# Side-chain swaps in an antibody Fv against a DUF6894 protein

A charged protein surface is already well served by water, and a binder must replace the interactions it displaces. The site on this target, a DUF6894 domain-containing protein from Alphaproteobacteria, posed that problem with a mixture of carboxylates, arginines and small nonpolar patches.

Target: MPRYYFDAYDQSDLTRDEEGIHCDLRSEIQERAIDALPDMARDALPNGPNHDFRIQVRDESDRVVFRATLTLTSEWFEGGPAR

Starting design: VH: QVQLVQSGAEVKKPGSSVKVSCKASGGSFSNHDFGWVRQAPGQGLEWVGSVRPISDLKNYARKFQGRVTITADKSSNIAYMELTSLRFEDTAVYYCARGGEYYEGGVLYYLYDGLGVWGQGTTVTVSS VL: QSALTQPPSASGSPGQSVTISCTGTYNDNKYYFRVSWYQQHAGKVPKLMIFEVSKRPSGVPDRFSGSKSGNTASLTVSGLQAEDEADYYCSSAGRIDGILVFGGGTKLTVL

In silico complex, binder last:
Amino acid sequence: MPRYYFDAYDQSDLTRDEEGIHCDLRSEIQERAIDALPDMARDALPNGPNHDFRIQVRDESDRVVFRATLTLTSEWFEGGPAR
Amino acid sequence: QVQLVQSGAEVKKPGSSVKVSCKASGGSFSNHDFGWVRQAPGQGLEWVGSVRPISDLKNYARKFQGRVTITADKSSNIAYMELTSLRFEDTAVYYCARGGEYYEGGVLYYLYDGLGVWGQGTTVTVSS
Amino acid sequence: QSALTQPPSASGSPGQSVTISCTGTYNDNKYYFRVSWYQQHAGKVPKLMIFEVSKRPSGVPDRFSGSKSGNTASLTVSGLQAEDEADYYCSSAGRIDGILVFGGGTKLTVL
């Protein structure tokens, strides 16, 4: 059974997965990676107008096989409070 | 308003298997995790594993990998836990539990690590 | 890798505050220590008291509060009442592997 490693990026702050997870299906890799992103956002936001979260999945040969990114952007328009 | 009703108590011999059911009613099923937690007499809570019915994503505690199968039937709203190769130390109350819900800003969030709804428990006794 | 350590017991007098600690590390990401707390009276099913470190489900009194600092979460019971005497468990799940662990439990005695 192949093992995959799920590295987490909060902006440029990397937490490397040293243990990995056995996954047989593409759909499992996708679900586990994508499912982590809302939780990362809940833990770290709000923190500025722009913020990126990324899960990057590597195989046993250290090759990236999947990536999921959650991006926050925000902006003010006219009519908001001056300060 | 959601209820989890589990199957009745079981007495089993060592080396046999048990399959416990957990029927959910009065709430949603497919998007929630359904977890299984056991408690041996006089002991603490021990997580066994879980299933997410909508995607069939399964997680098992390492201690139980190879002996446990957790499944869900979306058509009947029933989750199952089957534990094989039973030992005396598997004697416990087995709870099913569903992830909770949380509303914030008009948005519904599913809790995957907060078990908000619990069944009544199923006593499994392993004796010779 | 994932273990949650709780003191085996805690005690307080009615009206006082008691804090129960829960210390652990998680394999998925050091920034995502999410903790839930459960109360269990003798012979009863567990009840979720706190989720996501500090949030209370509907119907849980606000004298139950949660917090964390680093890899240690805390449950504080203020205004201690006789019915607060119970076992308390923390739990946390790996964000990606989905493996949930419970702490060993803390027996809270009201003196």
């Amino acid at each position: 059974m192949p093992r995959y490693y799920f590295d987490a990026y909060d902006q440029s702050d990397l937490t490397r997965d040293e243990e990995g997870i056995h996954c047989d299906l593409r759909s499992e890799i996708q679900e586990r990676a994508i499912d982590a992103l809302p939780d990362m956002a809940r833990d770290a936001l709000p923190n500025g107008p722009n913020h990126d979260f990324r899960i990057q999945v590597r195989d046993e040969s250290d090759r990236v096989v999947f990536r999921a990114t959650l991006t926050l952007t925000s902006e003010w328009f006219e009519g908001g409070p001056a300060r | 308003q959601v209820q989890l009703v589990q199957s009745g108590a079981e007495v089993k011999k060592p080396g046999s298997s048990v399959k416990v059911s957990c029927k959910a009613s009065g709430g949603s099923f497919s998007n929630h995790d359904f977890g299984w937690v056991r408690q041996a007499p006089g002991q603490g809570l021990e997580w066994v594993g879980s299933v997410r019915p909508i995607s069939d994503l399964k997680n098992y505690a390492r201690k139980f990998q190879g002996r446990v199968t957790i499944t869900a039937d979306k058509s009947s709203n029933i989750a199952y836990m089957e534990l094989t190769s039973l030992r005396f130390e598997d004697t416990a109350v087995y709870y099913c539990a569903r992830g909770g819900e949380y509303y914030e800003g008009g948005v519904l969030y599913y809790l995957y690590d907060g078990l908000g709804v619990w069944g009544q428990g199923t006593t499994v006794t392993v004796s010779s | 890798q994932s273990a949650l350590t709780q003191p085996p017991s805690a005690s307080g007098s009615p009206g006082q505050s008691v804090t129960i600690s829960c210390t652990g590390t998680y394999n998925d990401n050091k920034y995502y220590f999410r903790v839930s707390w459960y109360q269990q009276h003798a012979g009863k099913v567990p009840k979720l008291m706190i989720f996501e470190v500090s949030k209370r489900p509907s119907g849980v009194p606000d004298r139950f509060s949660g917090s964390k600092s680093g890899n240690t979460a805390s449950l504080t019971v203020s205004g201690l009442q006789a019915e607060d005497e119970a076992d308390y468990y923390c739990s946390s799940a790996g964000r990606i592997d989905g493996i949930l662990v419970f702490g060993g439990g803390t027996k809270l005695t009201v003196l």

All structures and outcomes here were computed, and no affinity was measured. Numbering runs sequentially along each chain. Binder residues are labelled heavy or light, and unlabelled residues belong to the target.

In the starting model, heavy CDR-H2 met the helical residues Glu31, Arg32 and Asp35, while light CDR-L3 reached from Phe6 and Ile21 to Asp39 and Asp43.

## Trial 1: isoleucine in place of light Asn29, tryptophan in place of light Leu100

This double swap was predicted to perform worse than the running best, then the starting design. Light Asn29 in CDR-L1 had grazed Thr15, and light Leu100 in CDR-L3 had no lasting target contact. The variant could not be placed confidently, and neither swap could be blamed alone.

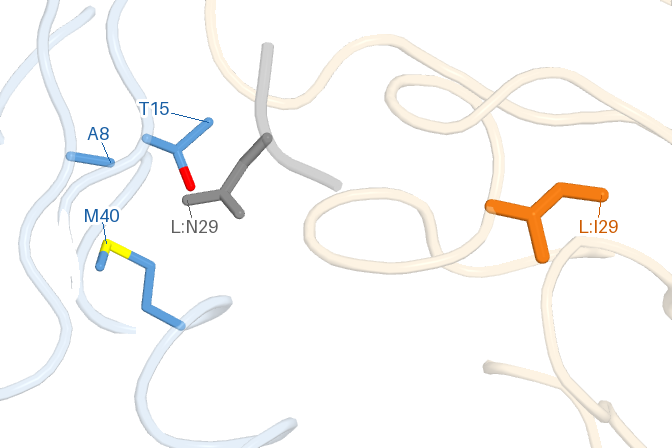
Isoleucine (orange) in place of light Asn29 (gray), overlaid on the earlier pose near the target's Ala8, Thr15 and Met40 (blue). Here and below, any dashes link polar atoms that lie close in one sampled model; the text goes by what most predictions agree on, which may be fewer bonds.

## Trial 2: arginine in place of heavy Ser55, isoleucine in place of light Tyr31

With these swaps, predicted affinity fell. Heavy Ser55 in CDR-H2 had hydrogen-bonded to Glu31, and light Tyr31 in CDR-L1 had brushed Thr15 and Asp43. No reliable pose emerged. Arginine complemented glutamate in charge but may have been too long, although the isoleucine could also have been responsible.

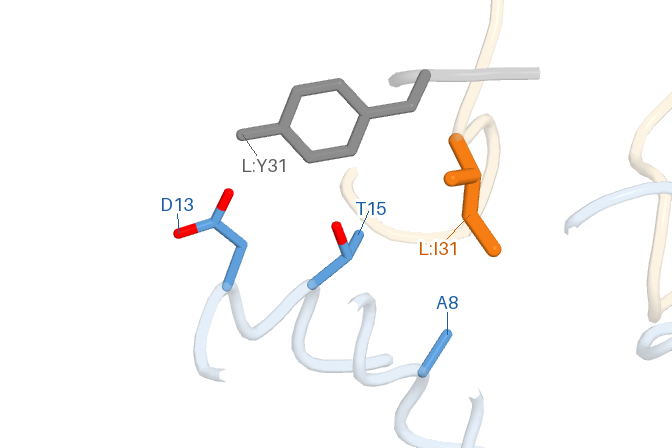
Isoleucine in place of light Tyr31, with Ala8, Asp13 and Thr15.

## Trial 3: valine in place of heavy Asn59

Valine likely disfavored complex formation. The CDR-H2 asparagine had hydrogen-bonded to Arg32, which a hydrocarbon side chain cannot do. The variant's pose was uncertain, but losing that polar partner was a plausible cause.

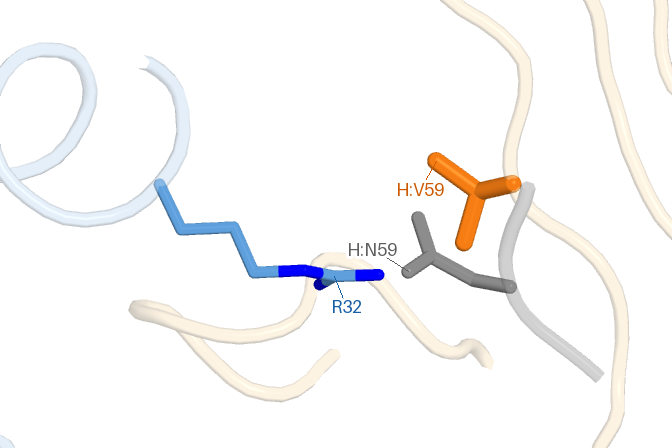
Valine in place of heavy Asn59, with Arg32.

## Trial 4: glutamate in place of light Ile96

Binding of the glutamate variant was predicted to be weaker than that of the running best. Light Ile96 in CDR-L3 had rested against Phe6 and Ala36, its backbone hydrogen-bonded to Arg32. The variant found no dependable pose, perhaps because burying a carboxylate against nonpolar groups is costly.

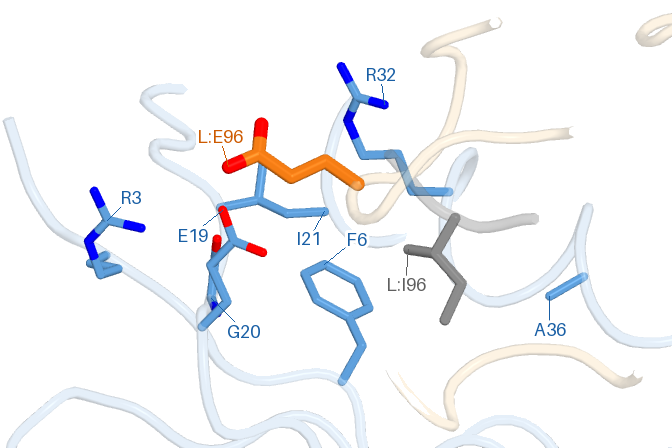
Glutamate in place of light Ile96, overlaid on the earlier pose near Phe6, Ile21, Arg32 and Ala36.

## Trial 5: asparagine in place of heavy Lys58, arginine in place of light Asn27

The resulting binder was likely looser than the running best. Heavy Lys58 in CDR-H2 had only skimmed Arg32, and light Asn27 in CDR-L1 had no persistent partner. The new pose was unresolved, and these sparse contacts did not explain the loss.

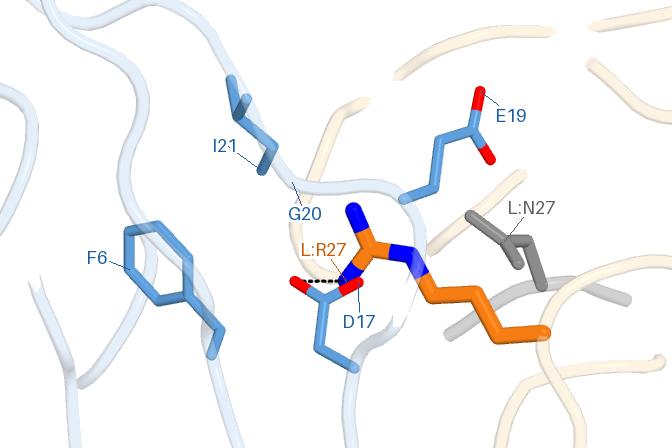
Arginine in place of light Asn27, with Phe6, Asp17, Glu19 and Ile21.

## Trial 6: lysine in place of light Arg95

The lysine variant was predicted to underperform the running best. The CDR-L3 arginine had formed salt bridges with Asp39 and Asp43, hydrogen-bonded to the Asp39 backbone, and lain against Ala36 and Asp39. Lysine kept the charge but gave no trustworthy pose, suggesting that this network needed the broad, flat guanidinium group.

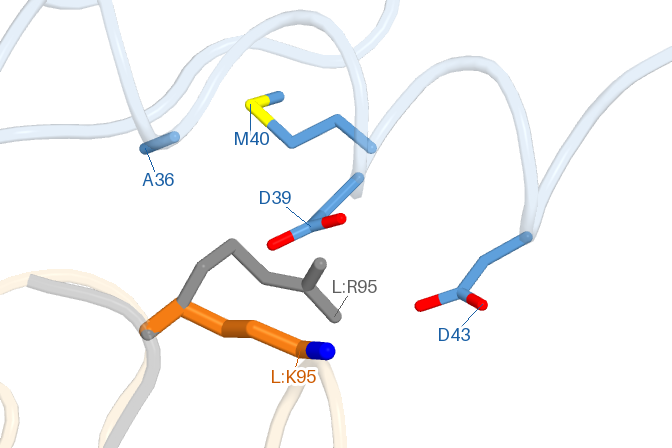
Lysine in place of light Arg95, with Ala36, Asp39, Met40 and Asp43.

## Trial 7: proline in place of light Arg34

With proline here, modelled affinity dropped. The CDR-L1 arginine had formed a salt bridge with Asp39, and the variant could not be positioned with confidence. Proline removes the charge and restricts the backbone, and either effect may have mattered.

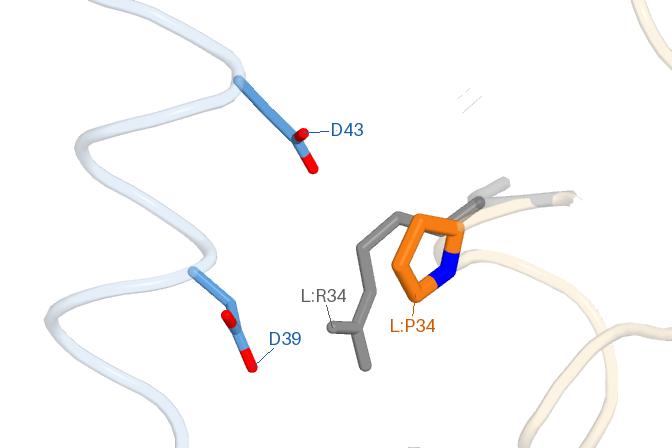
Proline in place of light Arg34, overlaid on the earlier pose near Asp39 and Asp43.

## Trial 8: glycine in place of light Asp28, serine in place of light Tyr32

These CDR-L1 swaps likely favored complex formation, and both entered the running best. Glycine gave up the aspartate's faint contact with Thr15. Serine hydrogen-bonded to Asp43, where tyrosine had made no stable contact, and light Arg95 gained packing against Met40. A small hydroxyl donor and less negative charge could both suit this acidic surface, but their contributions were not separated.

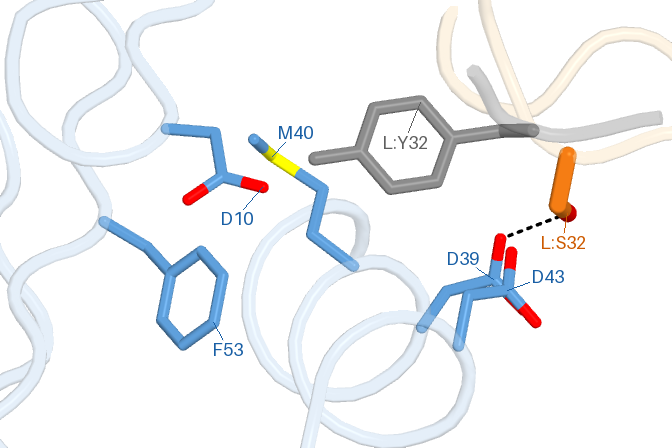
Serine in place of light Tyr32, with Asp39, Met40 and Asp43.

## Trial 9: alanine in place of heavy Gly114

Predicted binding of the alanine variant was weaker than that of the running best. This CDR-H3 glycine had no regular target contact, and the variant's placement was doubtful. Contacts offered no explanation, though the loop may have needed glycine's backbone freedom.

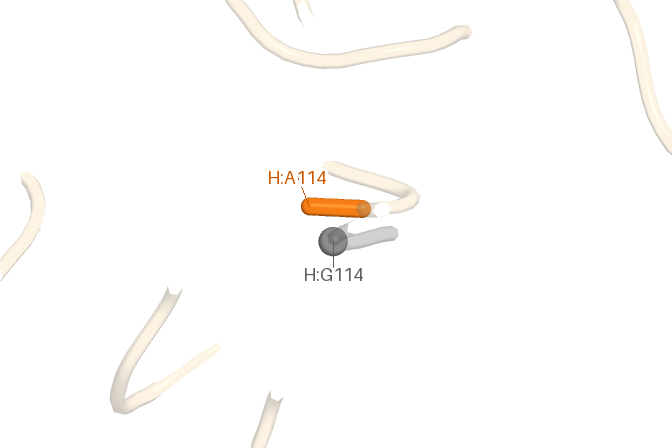
Alanine in place of heavy Gly114, with no target residue close enough to show.

## Trial 10: glutamine in place of light Glu52

The glutamine binder was likely looser than the running best. The CDR-L2 glutamate, salt-bridged to Arg42 at the start, now touched it only lightly, and glutamine held no contact. Arg42 gained a salt bridge with heavy Glu104 and a hydrogen bond with heavy Tyr109, while light Tyr31 settled against Asp10. However, light Arg95 lost its Asp43 salt bridge, Met40 packing and Asp39 backbone bond, which apparently outweighed those gains.

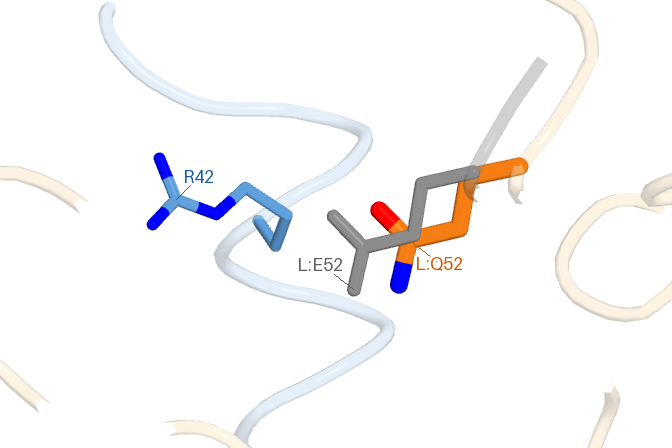
Glutamine in place of light Glu52, with Arg42.

## Trial 11: asparagine in place of heavy Leu57

This variant was predicted to perform far worse than the running best. The CDR-H2 leucine had lain across Glu28, Glu31 and Arg32, and asparagine yielded no credible pose. Long charged side chains have hydrocarbon stems, which leucine probably covered better than a small amide could.

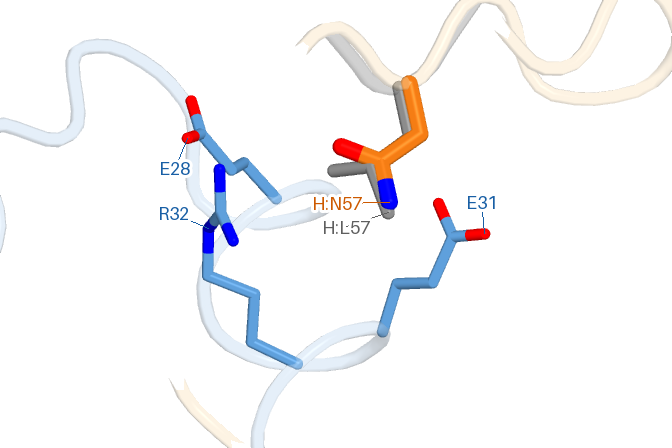
Asparagine in place of heavy Leu57, overlaid on the earlier pose near Glu28, Glu31 and Arg32.

## Trial 12: phenylalanine in place of heavy Lys58

With phenylalanine, predicted affinity fell sharply. In the running best, this CDR-H2 lysine hydrogen-bonded to Arg32 through its backbone, and the variant's pose was uncertain. A backbone bond does not require lysine, so the cause was unclear. Both replacements tried here removed a positive charge, which may have helped near an acidic target.

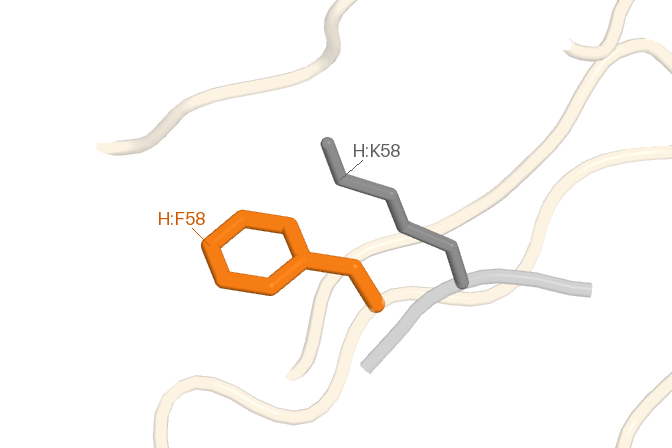
Phenylalanine in place of heavy Lys58, with no target residue close enough to show.

## Trial 13: glycine in place of heavy Asp56, leucine in place of light Ser32

Together these swaps likely disfavored complex formation. Heavy Asp56 in CDR-H2 had no consistent target contact, whereas light Ser32 in CDR-L1 had hydrogen-bonded to Asp43. No secure pose was found. Leucine lacks the hydroxyl for that bond, but the glycine might also have loosened its loop.

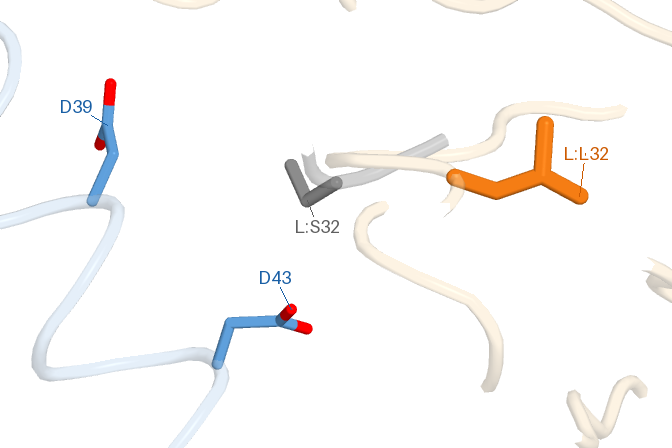
Leucine in place of light Ser32, with Asp39 and Asp43.

## Trial 14: asparagine in place of heavy His32

Binding of the asparagine variant was predicted to be stronger, and it became the running best. Neither side chain at this CDR-H1 position held a target contact, so the effect was presumably indirect. Light Asn29 gained hydrogen bonds to Thr15 and the Asp13 backbone, and light Lys30 formed a salt bridge with Asp17, while light Tyr31 left Ala8.

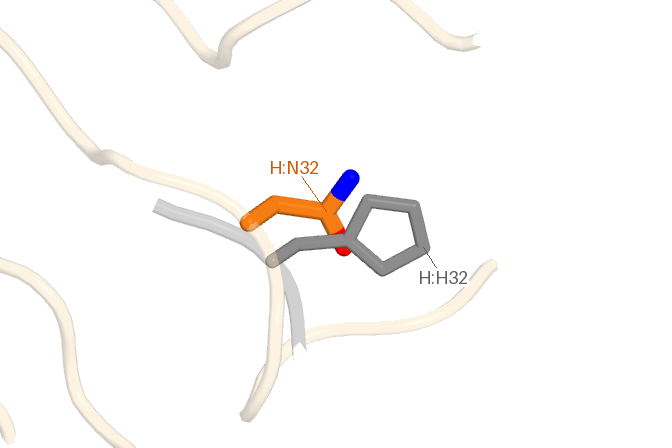
Asparagine in place of heavy His32, with no target residue close enough to show.

## Trial 15: lysine in place of light Gly98

The lysine binder was likely much tighter than the running best and replaced it. The CDR-L3 glycine had merely brushed Arg32, whereas lysine reached Asp35 and formed a salt bridge. Light Ile96 also gained packing against Arg32. The long, positive side chain apparently supplied both the reach and the charge that Asp35 could use.

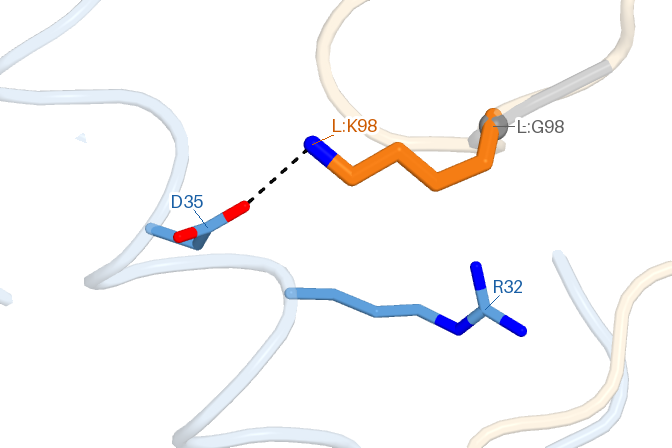
Lysine in place of light Gly98, with Arg32 and Asp35.

## Trial 16: lysine in place of heavy Ser55

This variant was predicted to perform worse than the running best. In CDR-H2, lysine traded serine's hydrogen bond to Glu31 for packing and a salt bridge there. However, heavy Arg52 lost its own salt bridge to Glu31, heavy Leu57 lost its packing on that residue, and light Asn27 lost a hydrogen bond to Thr15. Lysine, and perhaps arginine earlier, seemed to compete for a carboxylate that was already engaged.

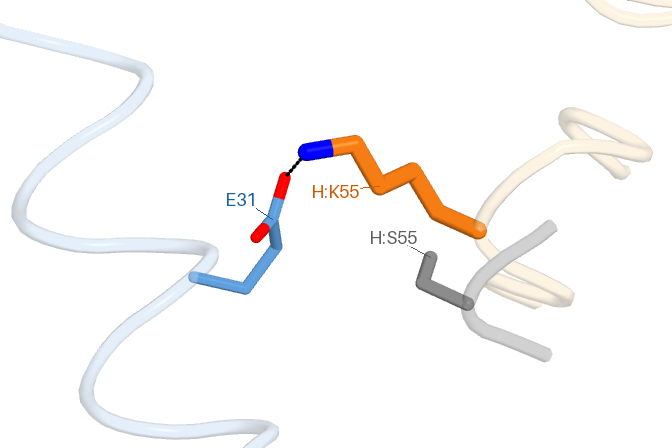
Lysine in place of heavy Ser55, with Glu31.

## Trial 17: glutamate in place of light Asp97

With glutamate, predicted affinity declined. Both residues at this CDR-L3 position rested on Ile21 and hydrogen-bonded to Arg32 through the backbone. Elsewhere, light Asn27 lost its hydrogen bond to Thr15, and light Asn29 its packing there. The extra methylene may have nudged neighbouring CDR-L1.

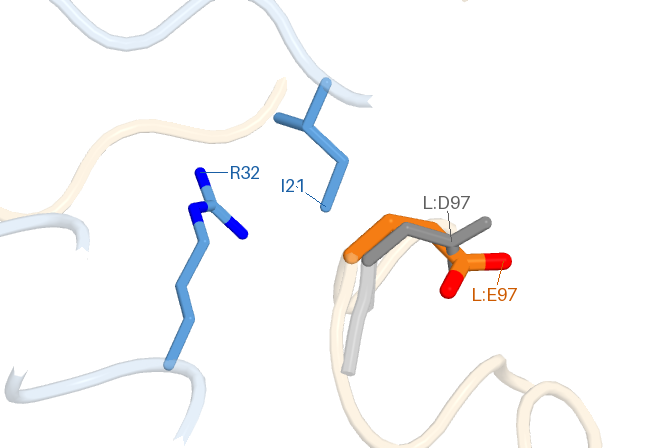
Glutamate in place of light Asp97, with Ile21 and Arg32.

## The final design

The best design came from trial 15 and carried heavy Asn32 with light Gly28, Ser32 and Lys98. It was predicted to bind far better than the start, with a confidently modelled interface.

Final design: VH: QVQLVQSGAEVKKPGSSVKVSCKASGGSFSNNDFGWVRQAPGQGLEWVGSVRPISDLKNYARKFQGRVTITADKSSNIAYMELTSLRFEDTAVYYCARGGEYYEGGVLYYLYDGLGVWGQGTTVTVSS VL: QSALTQPPSASGSPGQSVTISCTGTYNGNKYSFRVSWYQQHAGKVPKLMIFEVSKRPSGVPDRFSGSKSGNTASLTVSGLQAEDEADYYCSSAGRIDKILVFGGGTKLTVL

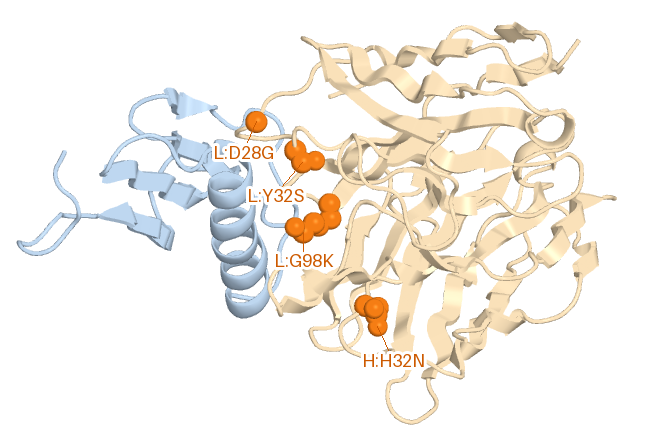
The final complex, with the target pale blue, the binder pale orange and the changed side chains as orange spheres.

## What this target wants from a binder

The predictions favored positive side chains facing the helical carboxylates: heavy Arg52 at Glu31 and Asp35, light Lys98 at Asp35, light Arg34 at Asp39, and light Arg95 at Asp39 and Asp43. They also favored acidic light Glu52 opposite Arg42, and aliphatic packing from heavy Leu57 on the charged stems and light Ile96 on Phe6 and Ala36.

Small polar residues suited heavy Ser55 at Glu31, heavy Asn59 at Arg32, and light Asn27 and Asn29 at Thr15. Light Ser32 belonged to a favorable pair of swaps, although its bond to Asp43 was not among the final contacts.

The predictions argued against polar replacements at the packing positions, long cations crowding Glu31, and the loss of heavy Lys58 or Gly114. Even charge-preserving swaps were disfavored at light Arg95 and Asp97, so length and shape appeared to matter alongside charge.